The starting design is an 85-residue helical minibinder against inosine-5-monophosphate dehydrogenase from Alphaproteobacteria. All structures and binding outcomes here are computed, not measured in a laboratory.

Target sequence: MTIAHILKHKGGTIMGVSPDHSLQEAAAILTDKRVGALVVLDSDGHLEGILSERDIVRLCAQVGAAAMTAKVADAMTKDVLTAAPKDKVDSALARMTDRRIRHLPVLDGQNLVGVVSIGDLVKAKIDEALQEADAMRAYIATG

Starting binder: SFDLKKLNDAYNEIKSRIEEEIGKAGPEPKENFKILVDLYNDVLKHYQNEAVYKGLKKVLKILYDFLFEIDDTFDELKDIVDDVL

Co-folded model of the target and the binder:
């Protein structure tokens, strides 16, 4: 099972913002679209970073009310780890847990083709395990 | 060799830690947790050999990744999990 399979089932919708957007505008988008993170894109469409709800909370804890006048660039994670469509889900999960990251932008070459979350990958693994268990129970019942 | 007691001890530790955090999660994580607990018990009940151990390790790995999904601060169980996974 690969990242490409996850994107096919999840859909390829990408929620992006500019590094120059206010953090308040970004928080509104996260809430309205019910997503945990936004990709941060420059004016050319290149990936600059990722902004999560946790990044916003971290900045609020550090600077209080001043976070509401901050820019996306001030709070975003700049050292972004990415995945490729052909990457295995198990390898991506290991990277996410080892590096403590919860969202992976997916690049096909230089093209951003989607974003996957730890929840997306965990859900896929649960569904896979249920299918294996159901197949085994059916086999035992016929034996 | 497979050490079912050690695996079950790791499972109980991870399960207990998830139980501490699951109350503040939404309905979908709560349902997923129930599914994983039921699956672990089902594998344990129906598989009597090396396949039981391998099946339980798969479910435990999913529970470990699920714990990271729901708990921002978990890090202390890595040594336990590294012993069995």
């Amino acid at each position: 099972m690969t990242i490409a399979h996850i994107l096919k089932h999840k859909g390829g919708t990408i929620m992006g913002v500019s590094p120059d957007h206010s953090l308040q505008e970004a928080a509104a988008i996260l809430t309205d679209k019910r997503v945990g993170a936004l990709v941060v894109l420059d004016s050319d469409g290149h990936l600059e970073g990722i902004l999560s709800e946790r990044d916003i909370v971290r900045l609020c804890a550090q600077v209080g009310a001043a976070a509401m006048t901050a820019k996306v660039a001030d709070a975003m994670t700049k050292d972004v780890l990415t995945a490729a469509p052909k990457d295995k889900v198990d390898s991506a999960l290991a990277r996410m847990t080892d590096r403590r990251i919860r969202h992976l932008p997916v690049l096909d070459g230089q093209n951003l083709v989607g974003v996957v979350s730890i929840g997306d990958l965990v859900k896929a693994k649960i569904d896979e395990a249920l299918q294996e268990a159901d197949a085994m129970r059916a086999y035992i019942a016929t034996g | 060799s497979f050490d079912l007691k050690k695996l079950n001890d790791a499972y109980n530790e991870i399960k207990s830690r998830i139980e501490e955090e699951i109350g503040k999660a939404g309905p979908e994580p709560k349902e997923n947790f129930k599914i994983l607990v039921d699956l672990y018990n089902d594998v344990l009940k129906h598989y009597q050999n090396e396949a039981v151990y391998k099946g339980l390790k798969k479910v435990l790995k999913i529970l470990y990744d699920f714990l990271f999904e729901i708990d921002d601060t978990f890090d202390e169980l890595k040594d336990i999990v590294d012993d069995v996974l």

The binder's second and third helices lie along the target helix running from Ile118 to Ile140. Binder Phe68 sits among target Met96, Thr97, Arg100, Ile101, Arg102 and Ile118, and the binder loop just beyond it faces target Arg54, Arg100 and Arg102. Each variant is compared with its parent, the best design so far.

## Variant 1: positions 47 and 78

Phenylalanine goes in place of loop residue Tyr47, and leucine in place of Lys78 in helix 4. The old residues only graze target Ile140 and Asp98, respectively. The predicted grip neither tightens nor loosens, so the parent stays. Phe47 rests against target Met136 and Ile140 while Leu78 has no lasting contact, and the extra nonpolar packing brings no evident net gain.

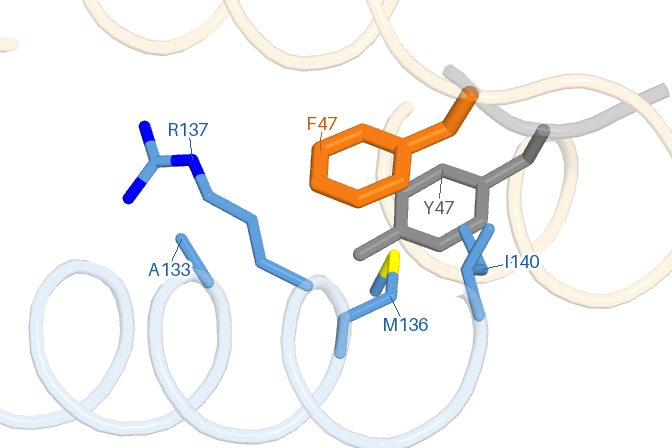
Phenylalanine (orange) in place of Tyr47 (gray), with target Ala133, Met136, Arg137 and Ile140 in blue. These views use one predicted model apiece and draw its polar contacts as dashes; only those that persist from model to model count as bonds in the text.

## Variant 2: positions 35 and 38

Helix 2 takes lysine in place of Ile35, which leans on target Leu130, and serine in place of Asp38, which has no steady partner. This variant ties with the parent on predicted affinity and is not kept. Lys35 only brushes Leu130, suggesting that close packing there matters little.

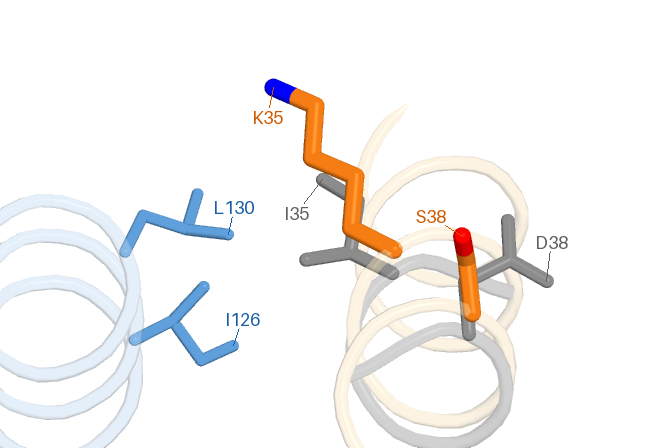
Lysine in place of Ile35 and serine in place of Asp38, with target Ile126 and Leu130.

## Variant 3: position 72

Phenylalanine goes in place of Asp72, a loop residue salt-bridged to target Arg54. Modelled binding worsens, and the aspartate stays. Phe72 cannot be placed reliably, but losing a negative charge beside an arginine is a plausible cost.

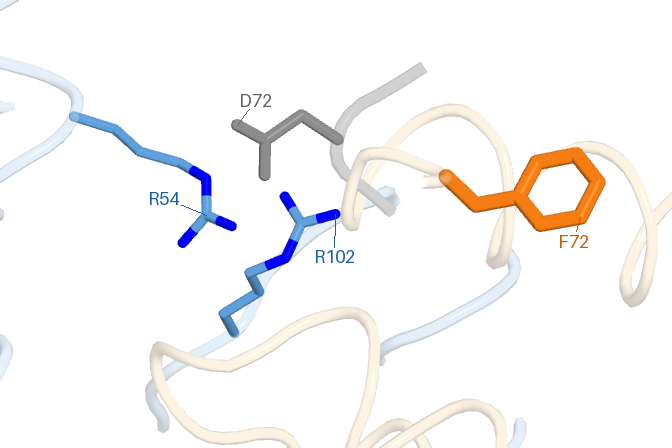
Phenylalanine in place of Asp72, laid onto the parent's pose, with target Arg54 and Arg102.

## Variant 4: position 73

In the same loop, aspartate goes in place of Thr73, which lightly touches target Arg100. The variant is expected to bind far more strongly and becomes the parent. Asp73 makes no steady contact, though binder Lys58 gains a salt bridge to target Glu128. Local contacts don't explain the gain; perhaps extra negative charge suits the nearby target arginines without needing a fixed partner.

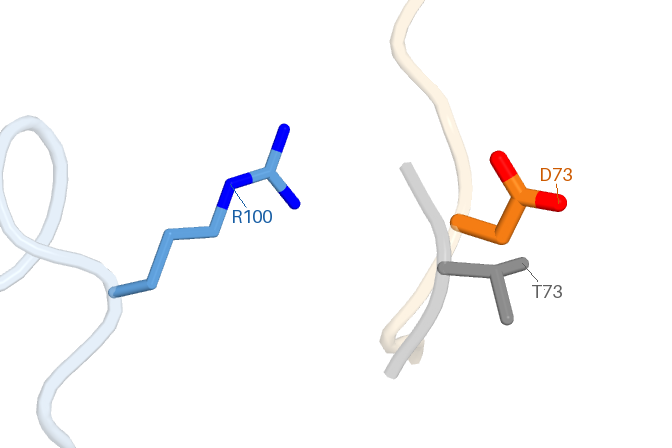
Aspartate in place of Thr73, with target Arg100.

## Variant 5: position 65

Alanine goes in place of Asp65 in helix 3, which lies against target Leu93 and, in this parent, hydrogen-bonds to target Thr97. The predicted effect is much weaker binding, so the mutation is dropped. Ala65 only skims target Leu93, Thr97, Ile118 and Val122, and binder Lys58 loses its Glu128 bridge. A methyl group probably fills the site poorly, and it cannot hydrogen-bond.

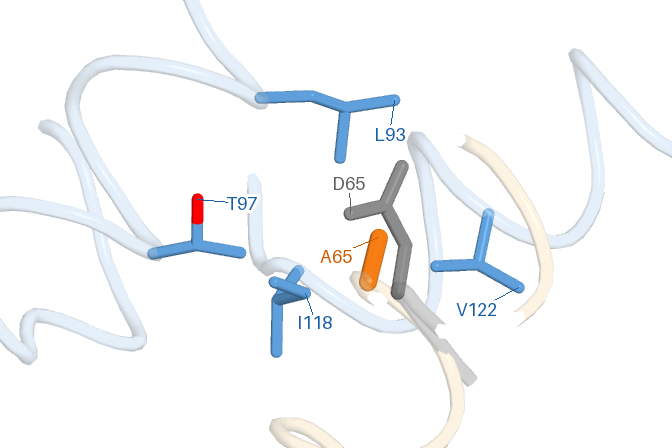
Alanine in place of Asp65, with target Leu93, Thr97, Ile118 and Val122.

## Variant 6: positions 65 and 68

Alanine in place of Asp65 returns, now with asparagine in place of Phe68, whose ring nestles between target Met96, Ile118 and the Arg100 loop. The pair is computed to be highly unfavorable for binding, and the parent stands. Asn68 hydrogen-bonds to the backbone of target Met96 and Ile101 but no longer packs against Ile118, while binder Asp72 loses its links to target Arg100 and Arg102. Since Ala65 alone is already very costly, the asparagine's share is unclear.

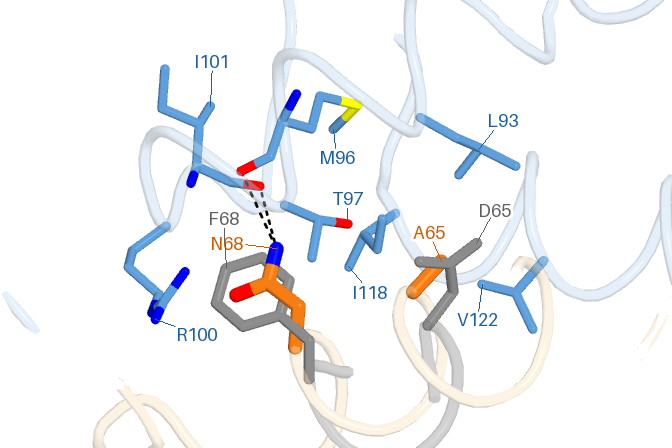
Asparagine in place of Phe68 and alanine in place of Asp65, with target residues including Leu93, Met96, Ile101 and Ile118.

## Variant 7: positions 65 and 72

Arginine goes in place of Asp65, beside target Leu93 and Thr97, and threonine in place of Asp72, which now bridges target Arg54 and Arg102. The modelled grip loosens, and neither is kept. Arg65 retains the Thr97 hydrogen bond and packs against target Leu93 and Ala94. Thr72 has no stable partner, and binder Asp71 takes over both salt bridges. Removing two negative charges and adding a positive one near an arginine-rich surface may be the problem.

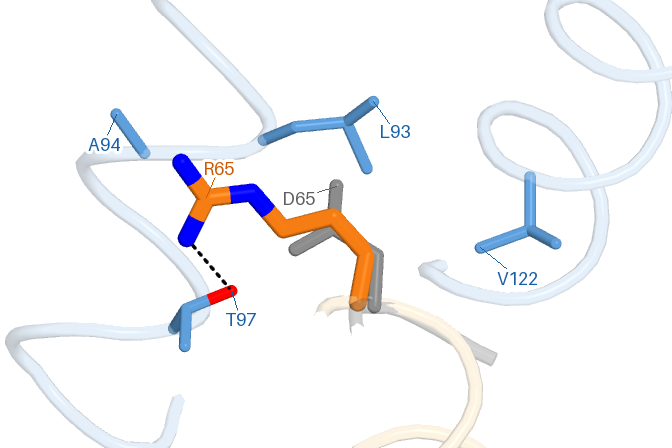
Arginine in place of Asp65, with target Leu93, Ala94, Thr97 and Val122.

## Variant 8: positions 71 and 74

Serine goes in place of loop residue Asp71, whose backbone hydrogen-bonds to target Arg102, and tryptophan in place of Phe74, which grazes target Arg100 from helix 4. This variant wins on predicted affinity and becomes the parent. Ser71 keeps the backbone bond, and Trp74 lightly touches both arginines. Binder Lys78 gains a bridge to target Asp98, but contacts with target Met96, Thr97 and Glu128 are lost elsewhere. These mixed changes neither explain the gain nor single out either mutation.

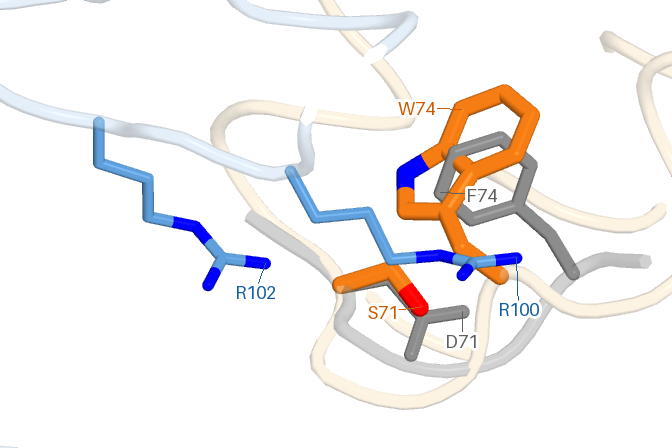
Tryptophan in place of Phe74 and serine in place of Asp71, with target Arg100 and Arg102.

## Variant 9: positions 39 and 69

Phenylalanine goes in place of Leu39, which meets target Ala129 and Leu130 from helix 2, and methionine in place of Glu69, which meets target Ile118 and Gly119 from helix 3. Predicted binding worsens sharply, so the parent stays. No trustworthy pose emerges, leaving crowding by the ring or loss of the acid as guesses.

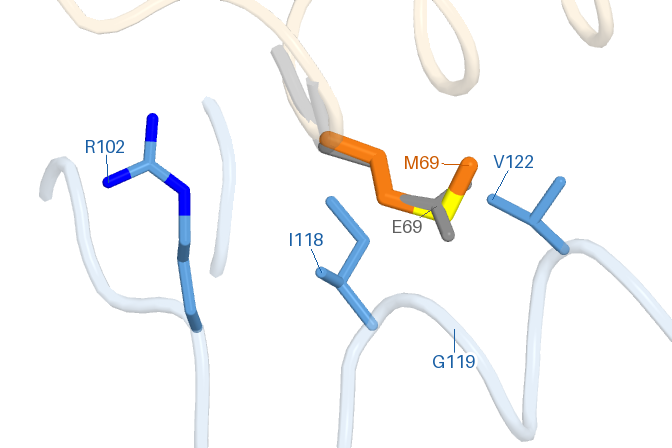
Methionine in place of Glu69, with target Arg102, Ile118, Gly119 and Val122.

## Variant 10: positions 55 and 66

Helix 3 takes leucine in place of Gly55, which has no steady contact, and leucine in place of Phe66, which rests on target Val122. Stronger binding is expected, and both mutations carry forward. Leu55 packs against target Glu132, Ala133 and Met136, while Leu66 hardly reaches Val122. Filling the space beside the glycine is the likelier source of the gain, although neither mutation is tested alone.

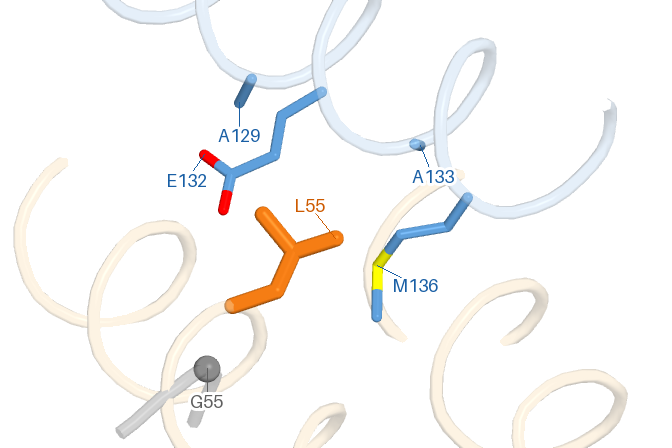
Leucine in place of Gly55, with target Ala129, Glu132, Ala133 and Met136.

## Variant 11: positions 65 and 70

Alanine goes in place of Asp65, still against target Leu93, and phenylalanine in place of Ile70, which brushes target Arg54 from the end of helix 3. The computed effect is weaker binding, and the parent is retained. Phe70 remains marginal, and Ala65 again makes only glancing contacts. Given variant 5, the alanine is the main suspect, even though this parent lacks the hydrogen bond to target Thr97.

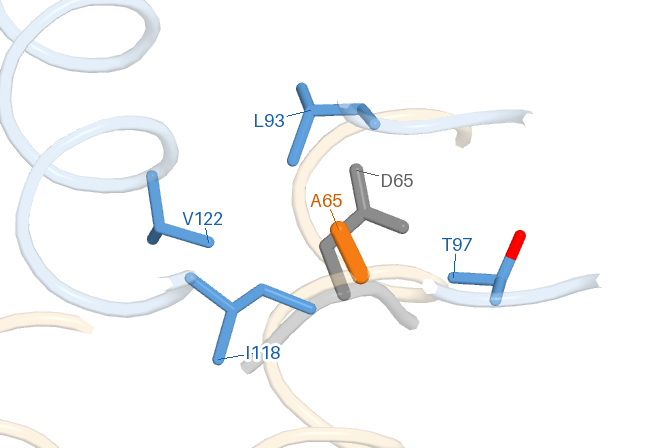
Alanine in place of Asp65, shown with target Leu93, Thr97, Ile118 and Val122.

## Variant 12: positions 62 and 68

Leucine goes in place of both Ile62, which lies on target Lys125 and Ile126 midway along helix 3, and Phe68, in its pocket by target Met96. The pair is predicted to be unfavorable and is dropped. Leu62 keeps both partners, whereas Leu68 retains only packing with target Thr97 and the backbone bond to Arg102. The smaller side chain probably underfills the pocket.

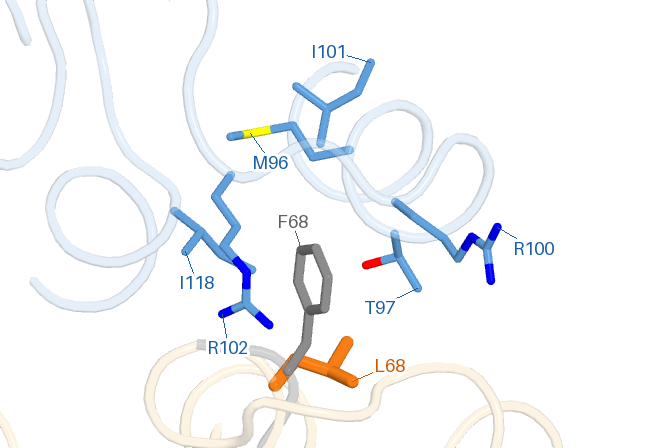
Leucine in place of Phe68, with target Met96, Thr97, Arg100, Ile101, Arg102 and Ile118.

## Variant 13: positions 62 and 68 again

At the same two sites, glutamine goes in place of Ile62 and arginine in place of Phe68. The predicted grip loosens greatly, and the parent stays. Gln62 keeps target Lys125 but loses Ile126, and Arg68 engages only target Thr97, through packing and a hydrogen bond. Both give up nonpolar contact, and a positive charge near target Arg100 and Arg102 may add to the cost.

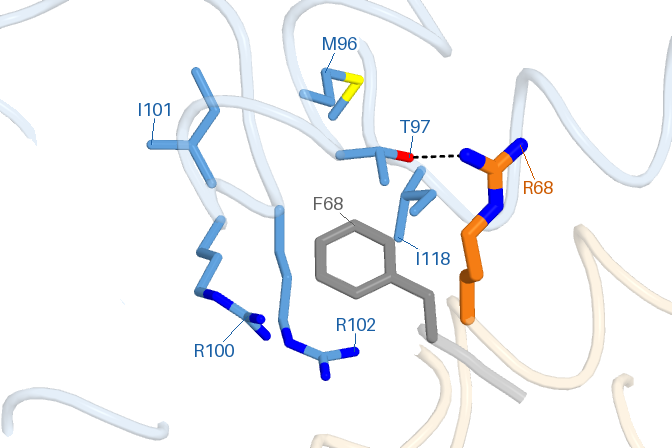
Arginine in place of Phe68, with target Met96, Thr97, Arg100, Ile101, Arg102 and Ile118.

## Variant 14: positions 32 and 39

Helix 2 takes serine in place of Asn32, which contacts target Ile126, and glutamine in place of Leu39, which covers target Ala129 and Leu130. The variant loses heavily on computed affinity and is set aside. Ser32 scarcely reaches Ile126, Gln39 keeps only Leu130, and the pose shifts, with binder Phe68 losing target Met96 and Ile101. One or both original residues may help seat the whole binder.

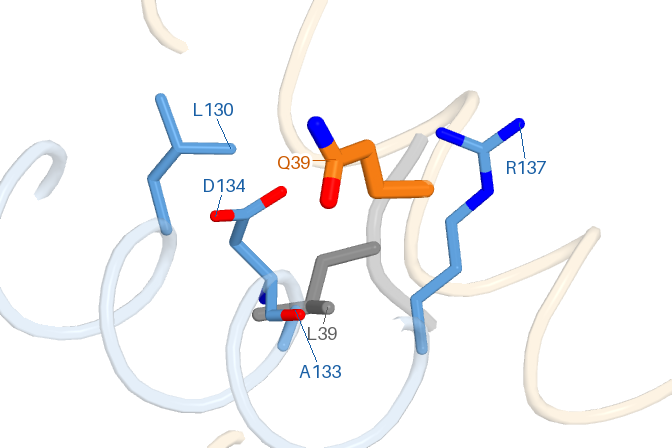
Glutamine in place of Leu39, with the parent laid onto the new pose beside target Leu130, Ala133, Asp134 and Arg137.

## Variant 15: position 35

Lysine in place of Ile35, the neighbor of target Leu130, now comes alone. Predicted binding holds level, and the parent is unchanged. Lys35 lies against target Ile126 instead, so its long aliphatic stem may stand in for isoleucine.

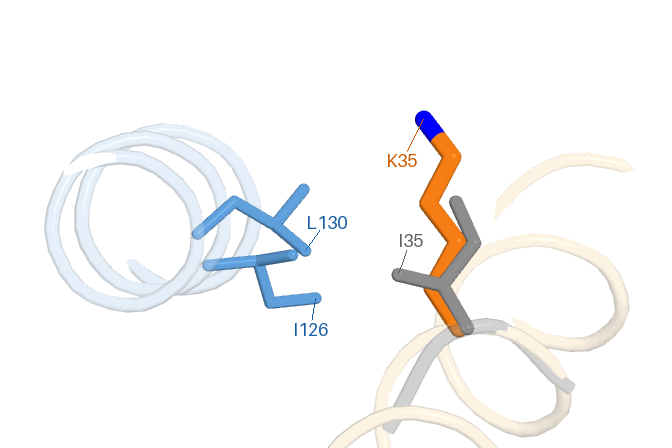
Lysine in place of Ile35, with target Ile126 and Leu130.

## Variant 16: position 66

Isoleucine goes in place of Leu66, which just grazes target Val122. Binding is expected to be on par with the parent, so leucine stays. Ile66 restores packing against Val122, which suggests that this contact contributes little.

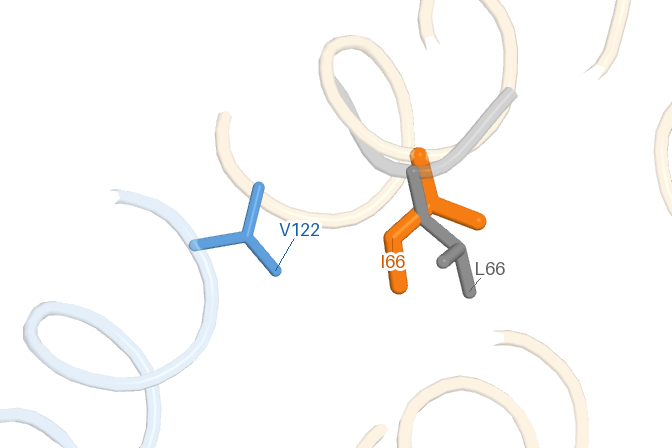
Isoleucine in place of Leu66, with target Val122.

## The overall best and what the target wants

The best design is variant 10, predicted to bind far more strongly than the start, with a confidently modelled interface. It carries leucine in place of both Gly55 and Phe66, serine in place of Asp71, aspartate in place of Thr73 and tryptophan in place of Phe74.

Final binder: SFDLKKLNDAYNEIKSRIEEEIGKAGPEPKENFKILVDLYNDVLKHYQNEAVYKLLKKVLKILYDLLFEISDDWDELKDIVDDVL

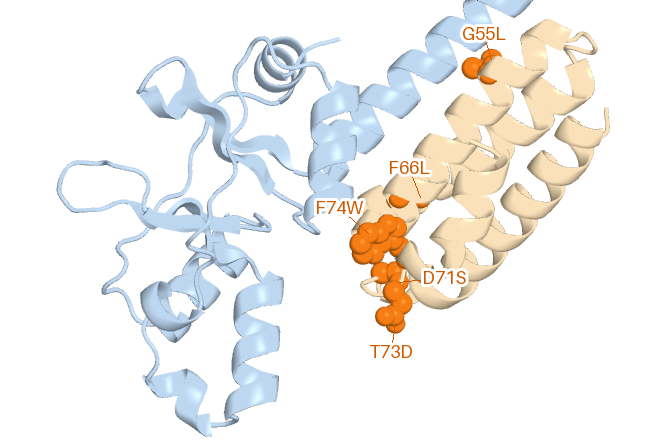
The final complex, with the target pale blue, the binder pale orange and side chains that differ from the start as orange spheres.

The predictions favor an acidic binder loop facing the target's arginines, with Asp72 making salt bridges and Asp73 adding charge nearby. Ser71 and Trp74 are favored as a pair, so not every loop position needs an acid. Next to the loop, the binder does best with aromatic Phe68 filling its pocket and Asp65 against target Leu93.

Along the target's long helix, the predictions favor aliphatic side chains at binder positions 39, 55 and 62, although that evidence, like that for Phe68, comes from paired mutations. Binder position 35 tolerates lysine, and position 66 accepts leucine or isoleucine. The changes to avoid, on these predictions, are shrinking Asp65 to alanine, removing the charge at 72 and, less certainly, replacing the ring at 68 or putting an aromatic or polar residue at 39.